Mutating a minibinder against a TerB family tellurite resistance protein

The target is a TerB family tellurite resistance protein.

Target sequence: MLSMFKRKKREAQAAVAVMTNRDLMQAVVFGAFYVAAADGDLSAAEMAKLEKLISNTPELKGFGPELGNTMDLAEKAFTEGGARILRQRAEKELADLAHSPSDAITVINIMLTIADEDGIGAEEMVILEKSAKIMGLNLKDYL

Starting binder sequence: MSRARRKRKIERQLAITSLFFKRLREPAERFAKSGGSEADYERFMREKRRLEADFRRQLRRVAAQ

The predicted pose of the binder on its target:
Amino acid sequence: MLSMFKRKKREAQAAVAVMTNRDLMQAVVFGAFYVAAADGDLSAAEMAKLEKLISNTPELKGFGPELGNTMDLAEKAFTEGGARILRQRAEKELADLAHSPSDAITVINIMLTIADEDGIGAEEMVILEKSAKIMGLNLKDYL
Amino acid sequence: MSRARRKRKIERQLAITSLFFKRLREPAERFAKSGGSEADYERFMREKRRLEADFRRQLRRVAAQ
């Protein structure tokens, strides 16, 4: 019992200090690209704007090159596999946050900010509702 | 709800979220640099829970608008 408690405590330490932030960073990047490509299209200009927004996100300031690498993976997922592959990857990363309410709320607020830049459209609303549900949130609480 | 009011609500939610992470960063770093004792962990978890409660309270206040 004591060794199991000690091991669980060390796993929580890693999650709080490192792993939670990496899971969050991946969900933010793929969630952001997912909602930005809601109509099935994401131009080079829109990608550049999105990458700048993500890079300036205070929640992600500590990652250095890993953030850029993750954005490159999201861009590659879209350019090689389109919105379908981007959606599949984003939903996986969002699901990894279902047991972390603070992280899930963080991601939905960032996705809402991106979606509402020019007003939330119908395709974006579908994505936001599904993303919230995947993470165990009720989207109406944030609209 | 008007478009302008929804936009302000969303902006407020993001600001509250950013503040939560800003405030959590220092306690997390202190714990990561500590010896990792049970006392260190309990201290960190107490602060984390306090910050999470503040975070959720601020978001509830925005949701009530």

All structures and effects on binding described here are a computer model's presumably sensible guesses, and none has been measured.

1. What happens when the binder's phenylalanine 21 goes to tyrosine, alanine 32 to leucine and leucine 59 to isoleucine? In the first helix, Phe21 rests on target Leu24, Glu59 and Thr106, while Ala32 has no lasting partner. In the second, Leu59 meets target Ile105. Prediction: The variant is expected to be a far stronger binder and becomes the best design so far. Tyr21 hydrogen-bonds to target Ser102, Asp103 and Thr106, Leu32 reaches target Glu11, Ala14 and Val18, and Ile59 stays on Ile105. The added hydroxyl and nonpolar surface may both help, but their effects cannot be separated.

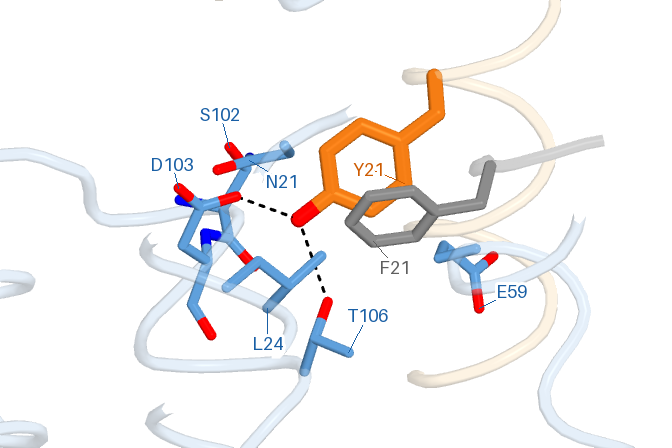
Phenylalanine 21 to tyrosine, with the old side chain gray, the new one orange, and target residues including Leu24, Glu59, Asp103 and Thr106 blue. The close-ups each come from a single predicted structure, whose polar contacts are dashed; the discussion ignores those that don't recur across predictions.

2. How does the binder respond to glutamate 29 to leucine? This first-helix glutamate lies against target Val18. Prediction: The mutation is tolerated but brings no gain, so it is not kept. Leu29 lies against target Met19 instead, apparently trading one contact for another of similar worth.

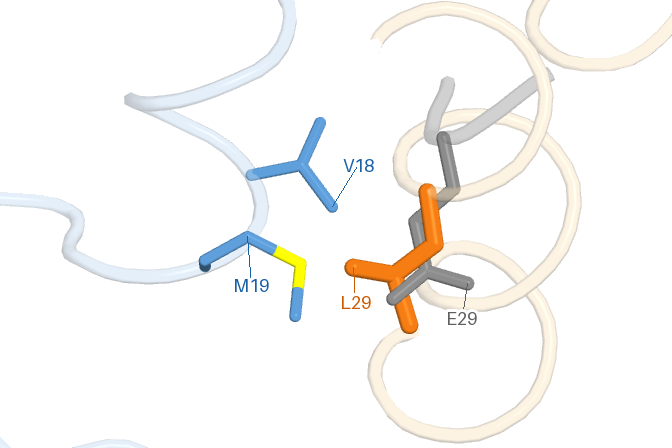
Glutamate 29 to leucine, beside target Val18 and Met19.

3. What about arginine 3 to serine with phenylalanine 31 to leucine? Near the start of the first helix, binder Arg3 grazes target Asp116, Glu117 and Gly119; toward its far end, Phe31 contacts target Arg10 and Ala14. Prediction: By the score, this pair is inferior to the best design so far and is dropped. Ser3 only brushes Asp116, Leu31 sits on target Ala15, and binder Lys9 and Gln13 lose contacts with target Asp141 and Tyr142, respectively. Those indirect losses may matter, though neither mutation can be singled out.

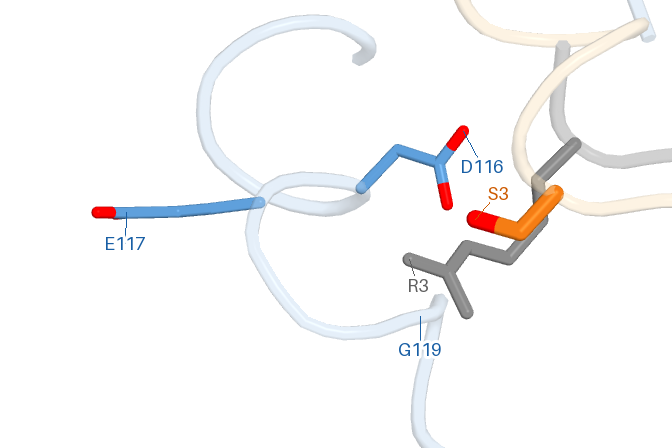
Arginine 3 to serine, near target Asp116, Glu117 and Gly119.

4. What does threonine 17 to alanine do? Midway along the binder's first helix, Thr17 makes only glancing contact with target Glu59, Ser102, Ile105 and Thr106. Prediction: A stronger binder is expected, and the mutation is carried forward. Ala17 itself hardly reaches the target, but binder Ser18 gains a backbone hydrogen bond to target Glu59, Tyr21 settles on target Thr106, and Arg3 meets target Gly119. A smaller side chain probably lets the helix seat more closely.

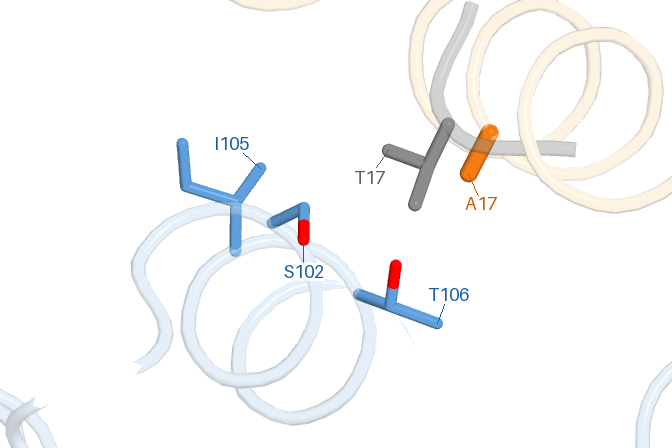
Threonine 17 to alanine, with target Ser102, Ile105 and Thr106.

5. What follows from lysine 7 to arginine? Lys7, in the binder's first helix, has no consistent contact with the target. Prediction: The variant is level by the score, and lysine stays. Arg7 keeps the positive charge and only skims target Asp116 and Glu117, presumably too loosely to profit from their negative charges.

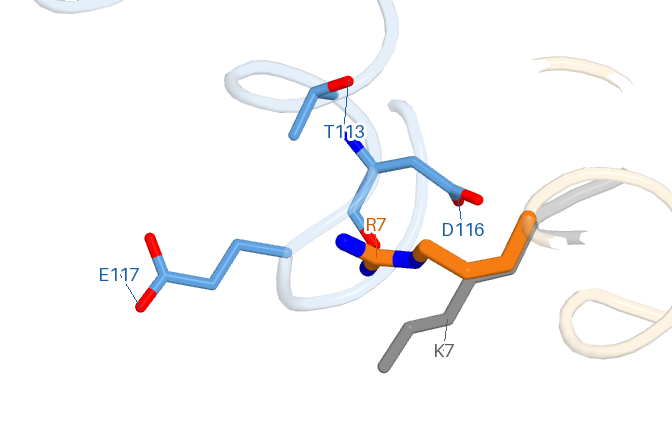
Lysine 7 to arginine, near target Thr113, Asp116 and Glu117.

6. How does tyrosine 41 to leucine fare? Tyr41, in the binder's second helix, leans on target Glu11. Prediction: Binding is expected to be about the same, so the mutation is not adopted. Leu41 touches target Lys8 and Ala12 as well as Glu11, while contacts elsewhere are both gained and lost. An aromatic ring seems unnecessary here.

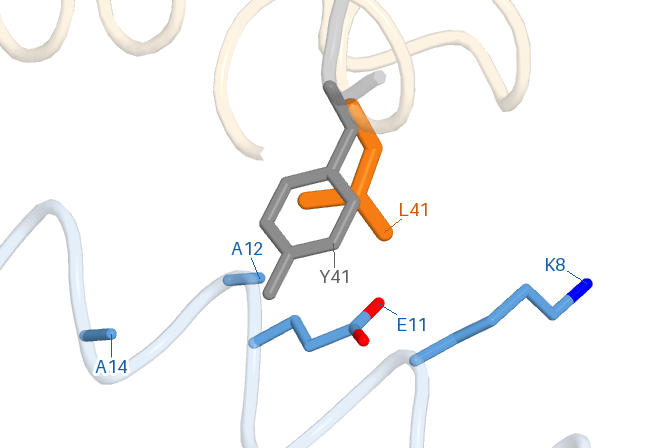
Tyrosine 41 to leucine, with target Lys8, Glu11, Ala12 and Ala14.

7. What if the binder combines phenylalanine 31 to leucine, leucine 32 to alanine and arginine 56 to leucine? Phe31 lies on target Glu11 and Ala15, Leu32 on target Ala15 and Val16, and the second helix's Arg56 on target Pro101. Prediction: Together they are tolerated, leaving the best design so far unchanged. Leu31 retains Glu11, while Ala32 and Leu56 scarcely reach the target. Packing thins at no evident cost, which suggests that these contacts bear little of the load.

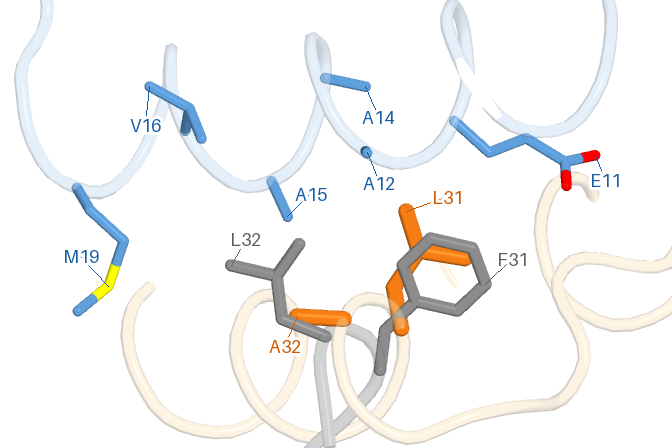
Phenylalanine 31 to leucine and leucine 32 to alanine, facing target residues including Glu11, Ala15 and Val16.

8. What comes of leucine 14 to glutamate with leucine 32 to tyrosine? In the binder's first helix, Leu14 rests against target Asn109, and Leu32 against target Ala15 and Val16. Prediction: This is expected to be a much weaker binder and is discarded. Glu14 merely grazes target Glu59, Asn109, Ile110 and Thr113, Tyr32 finds no stable partner, and binder Ser18 loses its bond to Glu59. Placing a carboxylate near nonpolar Ile110 and acidic Glu59 is plausibly costly, although the tyrosine may contribute.

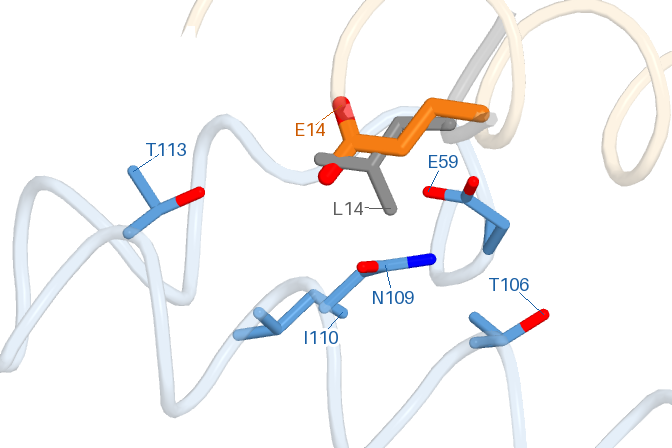
Leucine 14 to glutamate, among target Glu59, Thr106, Asn109, Ile110 and Thr113.

9. How do tyrosine 21 to tryptophan, phenylalanine 31 to tyrosine and glutamate 38 to histidine act together? Binder Tyr21 hydrogen-bonds to target Ser102, Asp103 and Thr106, Phe31 contacts target Glu11 and Ala15, and Glu38 in the second helix forms a salt bridge with target Arg7. Prediction: The combination is damaging and is not kept. Of the tyrosine's hydrogen bonds, Trp21 retains only that to Thr106. Tyr31 stays on Ala15, and His38 swaps the salt bridge for a hydrogen bond to Glu11. The lost polar contacts at either 21 or 38 could explain the decline.

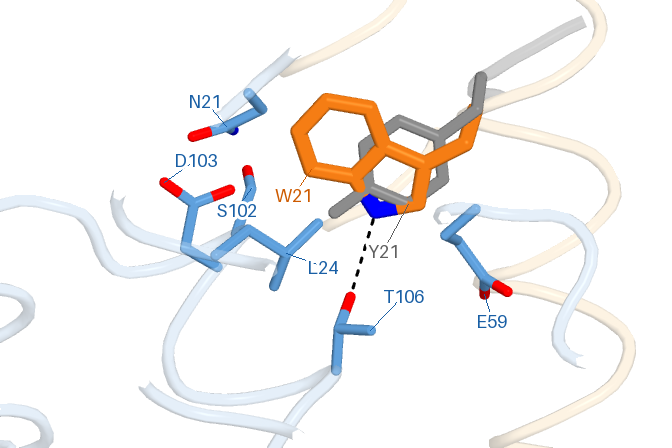
Tyrosine 21 to tryptophan, with target residues including Leu24, Glu59, Asp103 and Thr106.

10. What is the effect of isoleucine 10 to valine with alanine 63 to isoleucine? Ile10, in the binder's first helix, sits on target Asn109 and Leu112; Ala63, near the end of the second, just brushes target Asp141. Prediction: Superior by the score, this variant becomes the best design so far. Val10 keeps the same partners, Ile63 lies against target Asp141 and Tyr142, and binder Arg3 gains a hydrogen bond to the backbone of target Asp116. The larger side chain at 63 may extend the packed surface, but neither mutation is tested alone.

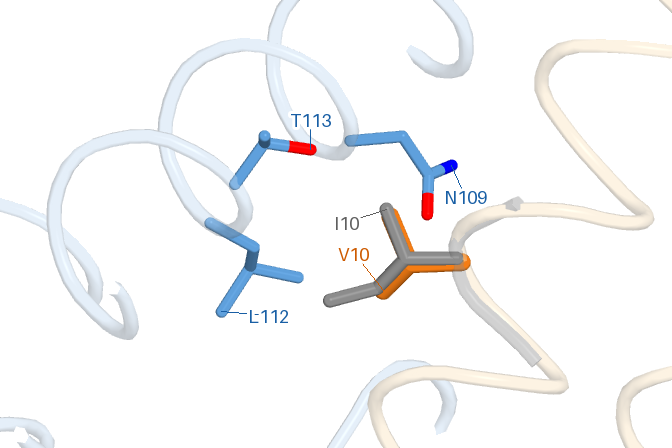
Isoleucine 10 to valine, beside target Asn109, Leu112 and Thr113.

11. What about arginine 6 to methionine plus leucine 24 to phenylalanine, both in the binder's first helix? Arg6 forms a salt bridge with target Asp116 and lies along target Ile120 and Leu143, while Leu24 touches target Val18. Prediction: The pair is severely damaging and is set aside. Met6 keeps the packing but cannot pair charges, and Phe24 shifts to target Ala17. Binder Tyr21 and Arg25 also lose bonds to the target backbone. The missing salt bridge, displacement by the bulkier ring, or both may be responsible.

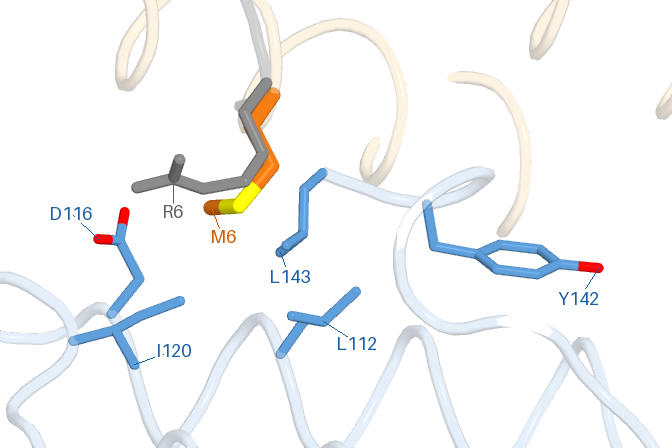
Arginine 6 to methionine, with target residues including Asp116, Ile120 and Leu143.

12. How does the binder take glutamine 13 to asparagine with tyrosine 41 to leucine? Gln13, in the first helix, hydrogen-bonds to target Asn109 and touches target Tyr142; Tyr41 contacts target Glu11. Prediction: Little change in binding is expected, and neither mutation is retained. Asn13 no longer reaches Tyr142 but still bonds to Asn109, and Leu41 again adds target Lys8 and Ala12. The shorter amide appears to preserve what matters at position 13.

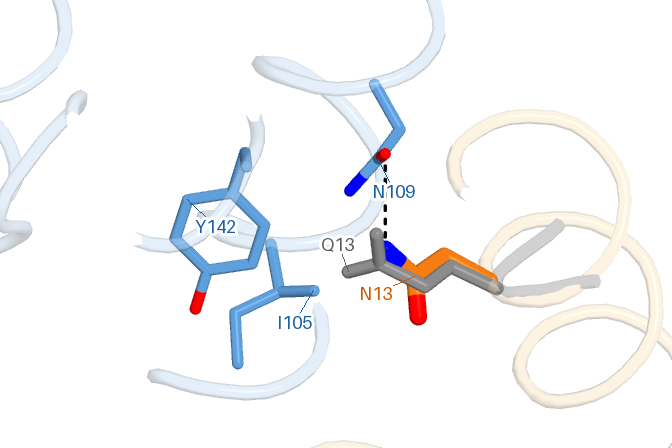
Glutamine 13 to asparagine, near target Ile105, Asn109 and Tyr142.

13. What does leucine 14 to tyrosine do? Binder Leu14 lies against target Asn109, where the two chains meet helix to helix. Prediction: The variant is far inferior by the score, so leucine remains. Tyr14 bonds to the backbone of Asn109 and touches target Ile110, but binder Arg6, Ala17 and Ser18 lose contacts with target Ile120, Thr106 and Glu59, respectively. The large ring probably makes its own contacts at the expense of the whole helix's fit.

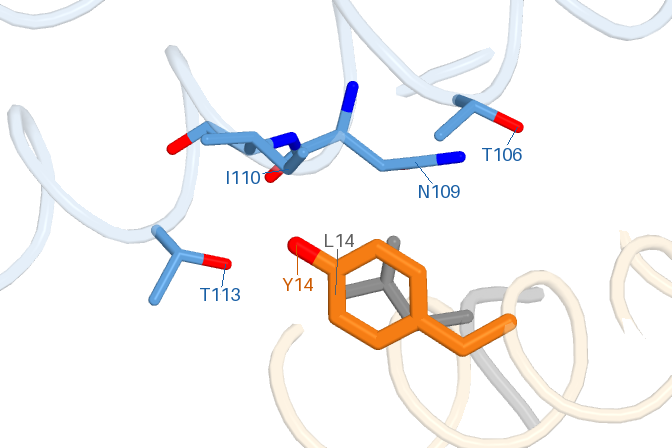
Leucine 14 to tyrosine, with target Thr106, Asn109, Ile110 and Thr113.

14. What results from glutamine 13 to asparagine, tyrosine 21 to leucine and phenylalanine 44 to valine? Binder Gln13 bonds to target Asn109, Tyr21 bonds to target Ser102, Asp103 and Thr106, and Phe44 in the second helix covers target Ala14, Ala15 and Val18. Prediction: A far weaker binder is expected, and the variant is dropped. It cannot be placed reliably on the target, so its contacts are unknown. Since Asn13 is tolerated in variant 12, suspicion falls on losing the ring and hydroxyl at 21, the ring at 44, or both.

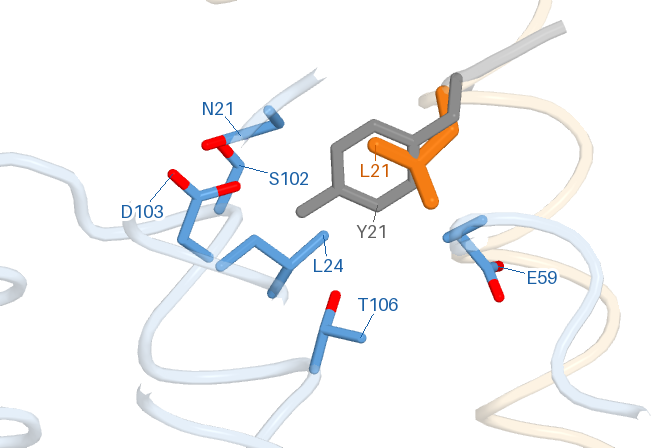
Tyrosine 21 to leucine, overlaid on the earlier design's pose, with target residues including Leu24, Glu59, Asp103 and Thr106.

15. What happens with arginine 3 to glutamate? Binder Arg3 now forms a salt bridge with target Asp116, bonds to the backbone of target Asp116 and Glu117, and lies along the loop at Asp118 and Gly119. Prediction: The charge reversal is tolerated, though not carried forward. Glu3 gives up those interactions and puts its negative charge near Asp116. The contacts do not explain why this costs so little.

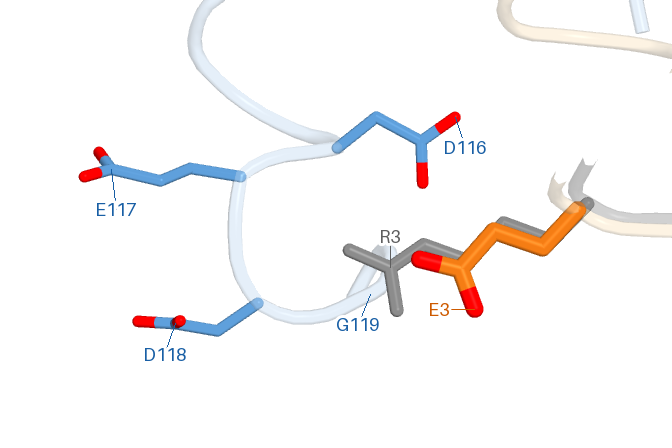
Arginine 3 to glutamate, beside target Asp116, Glu117, Asp118 and Gly119.

16. How does glutamine 13 to leucine turn out? Binder Gln13 rests on target Asn109 and Tyr142 and hydrogen-bonds to the former. Prediction: This mutation is highly damaging and is rejected. No dependable bound arrangement emerges, so there are no new contacts to inspect. Leucine is close in size to the tolerated asparagine but lacks its amide, which suggests that the hydrogen bond to Asn109 is important.

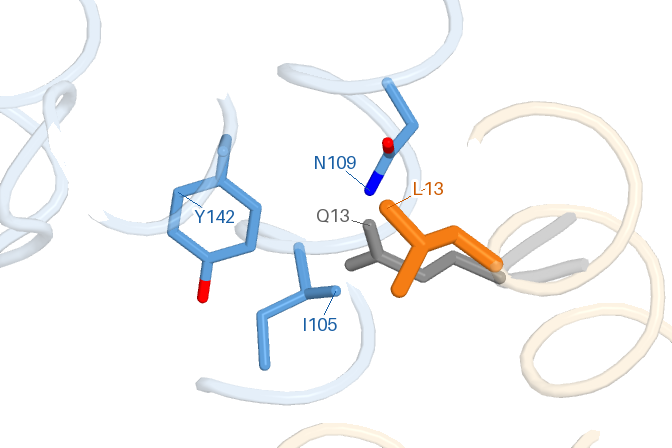
Glutamine 13 to leucine, overlaid on the earlier design's pose, with target Ile105, Asn109 and Tyr142.

17. What about glutamate 29 to methionine? In the best design so far, binder Glu29 leans on target Met19. Prediction: By the score the two designs are comparable, and glutamate stays. Met29 touches the same residue, while binder Arg25 loses its bond to that residue's backbone. As with leucine, a nonpolar side chain here seems to offer no net benefit.

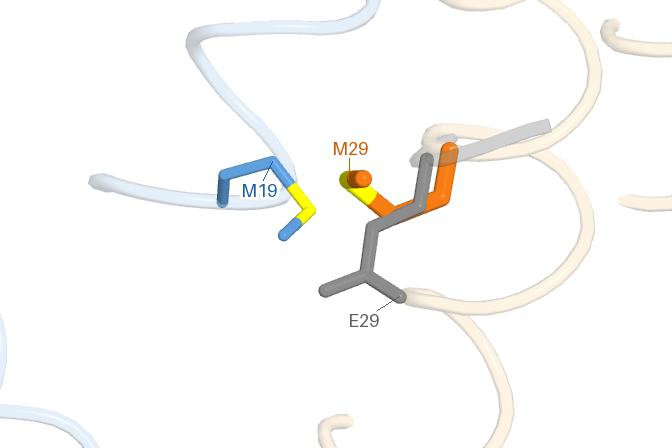
Glutamate 29 to methionine, next to target Met19.

18. What do arginine 25 to tyrosine and glutamate 38 to lysine do together? Arg25, in the binder's first helix, rests on target Met19 and bonds to its backbone; Glu38 pairs with target Arg7. Prediction: The variant is expected to be neither a stronger nor a weaker binder and is not adopted. Tyr25 keeps the packing without the hydrogen bond, and Lys38 only skims Arg7. Both polar interactions therefore look dispensable, which makes Glu38 a less likely cause of the decline in variant 9.

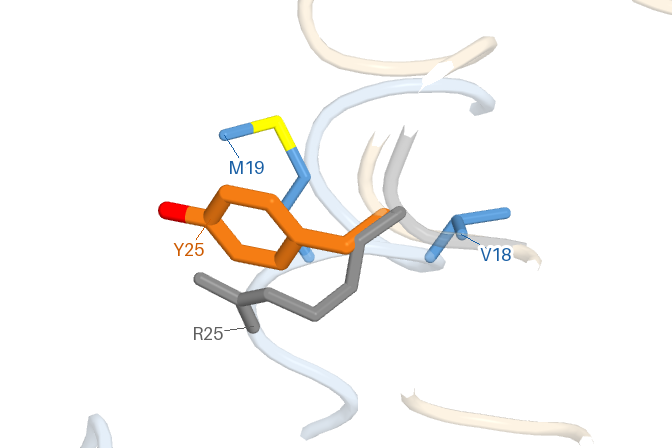
Arginine 25 to tyrosine, near target Val18 and Met19.

19. How does the binder respond to serine 18 to valine with arginine 25 to proline? In the first helix, Ser18 makes a backbone hydrogen bond to target Glu59, and Arg25 contacts target Met19. Prediction: The variant is far inferior by the score and is discarded, with no trustworthy placement on the target. Because tyrosine is tolerated at 25, proline's tendency to break helices is a likelier cause than the loss of arginine. The branched valine might also crowd Glu59.

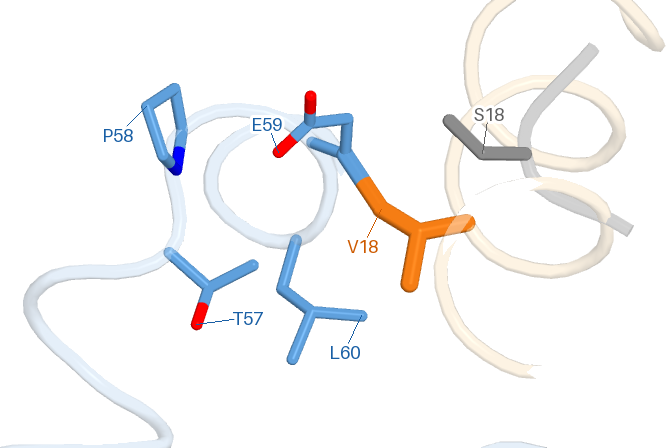
Serine 18 to valine, with target Thr57, Pro58, Glu59 and Leu60.

The best design overall is variant 10, which is expected to be a far stronger binder than the starting design. It carries isoleucine 10 to valine, threonine 17 to alanine, phenylalanine 21 to tyrosine, alanine 32 to leucine, leucine 59 to isoleucine and alanine 63 to isoleucine.

Final binder sequence: MSRARRKRKVERQLAIASLFYKRLREPAERFLKSGGSEADYERFMREKRRLEADFRRQIRRVIAQ

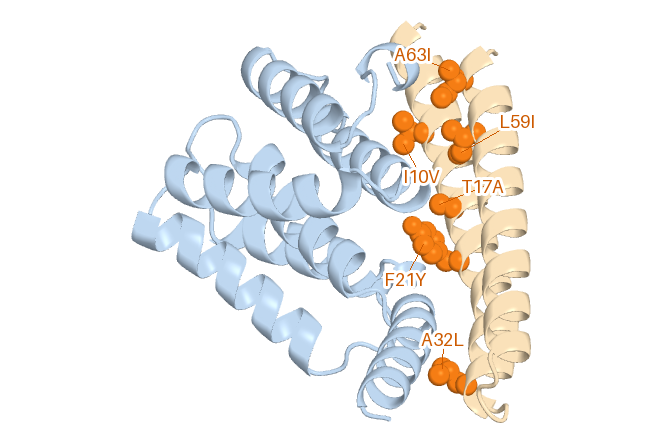
The whole final complex, with the target pale blue, the binder pale orange and the side chains that differ from the start as orange spheres.

What does this target want from a binder? The predictions favor an unbroken first helix fitted closely against target Glu59 and the target helix running from Ser102 to Asp116. On the binder, that means an amide at 13 to bond with target Asn109, a medium-sized nonpolar leucine at 14 and a small alanine at 17. Evidence from combined mutations also favors tyrosine at 21, which offers both a ring and hydrogen bonds, and keeping Arg6 opposite target Asp116, along with Ser18, Leu24 and Phe44. Valine at 10 and isoleucine at 63 are predicted to be advantageous as a pair.

The predictions disfavor leucine at binder position 13 and tyrosine at 14, and, less certainly, glutamate at 14, tryptophan or leucine at 21 and proline at 25. Binder positions 3, 7, 29 and 41 each accept a single mutation with little predicted effect, so a contact, even a salt bridge, need not mean that a residue carries the interface.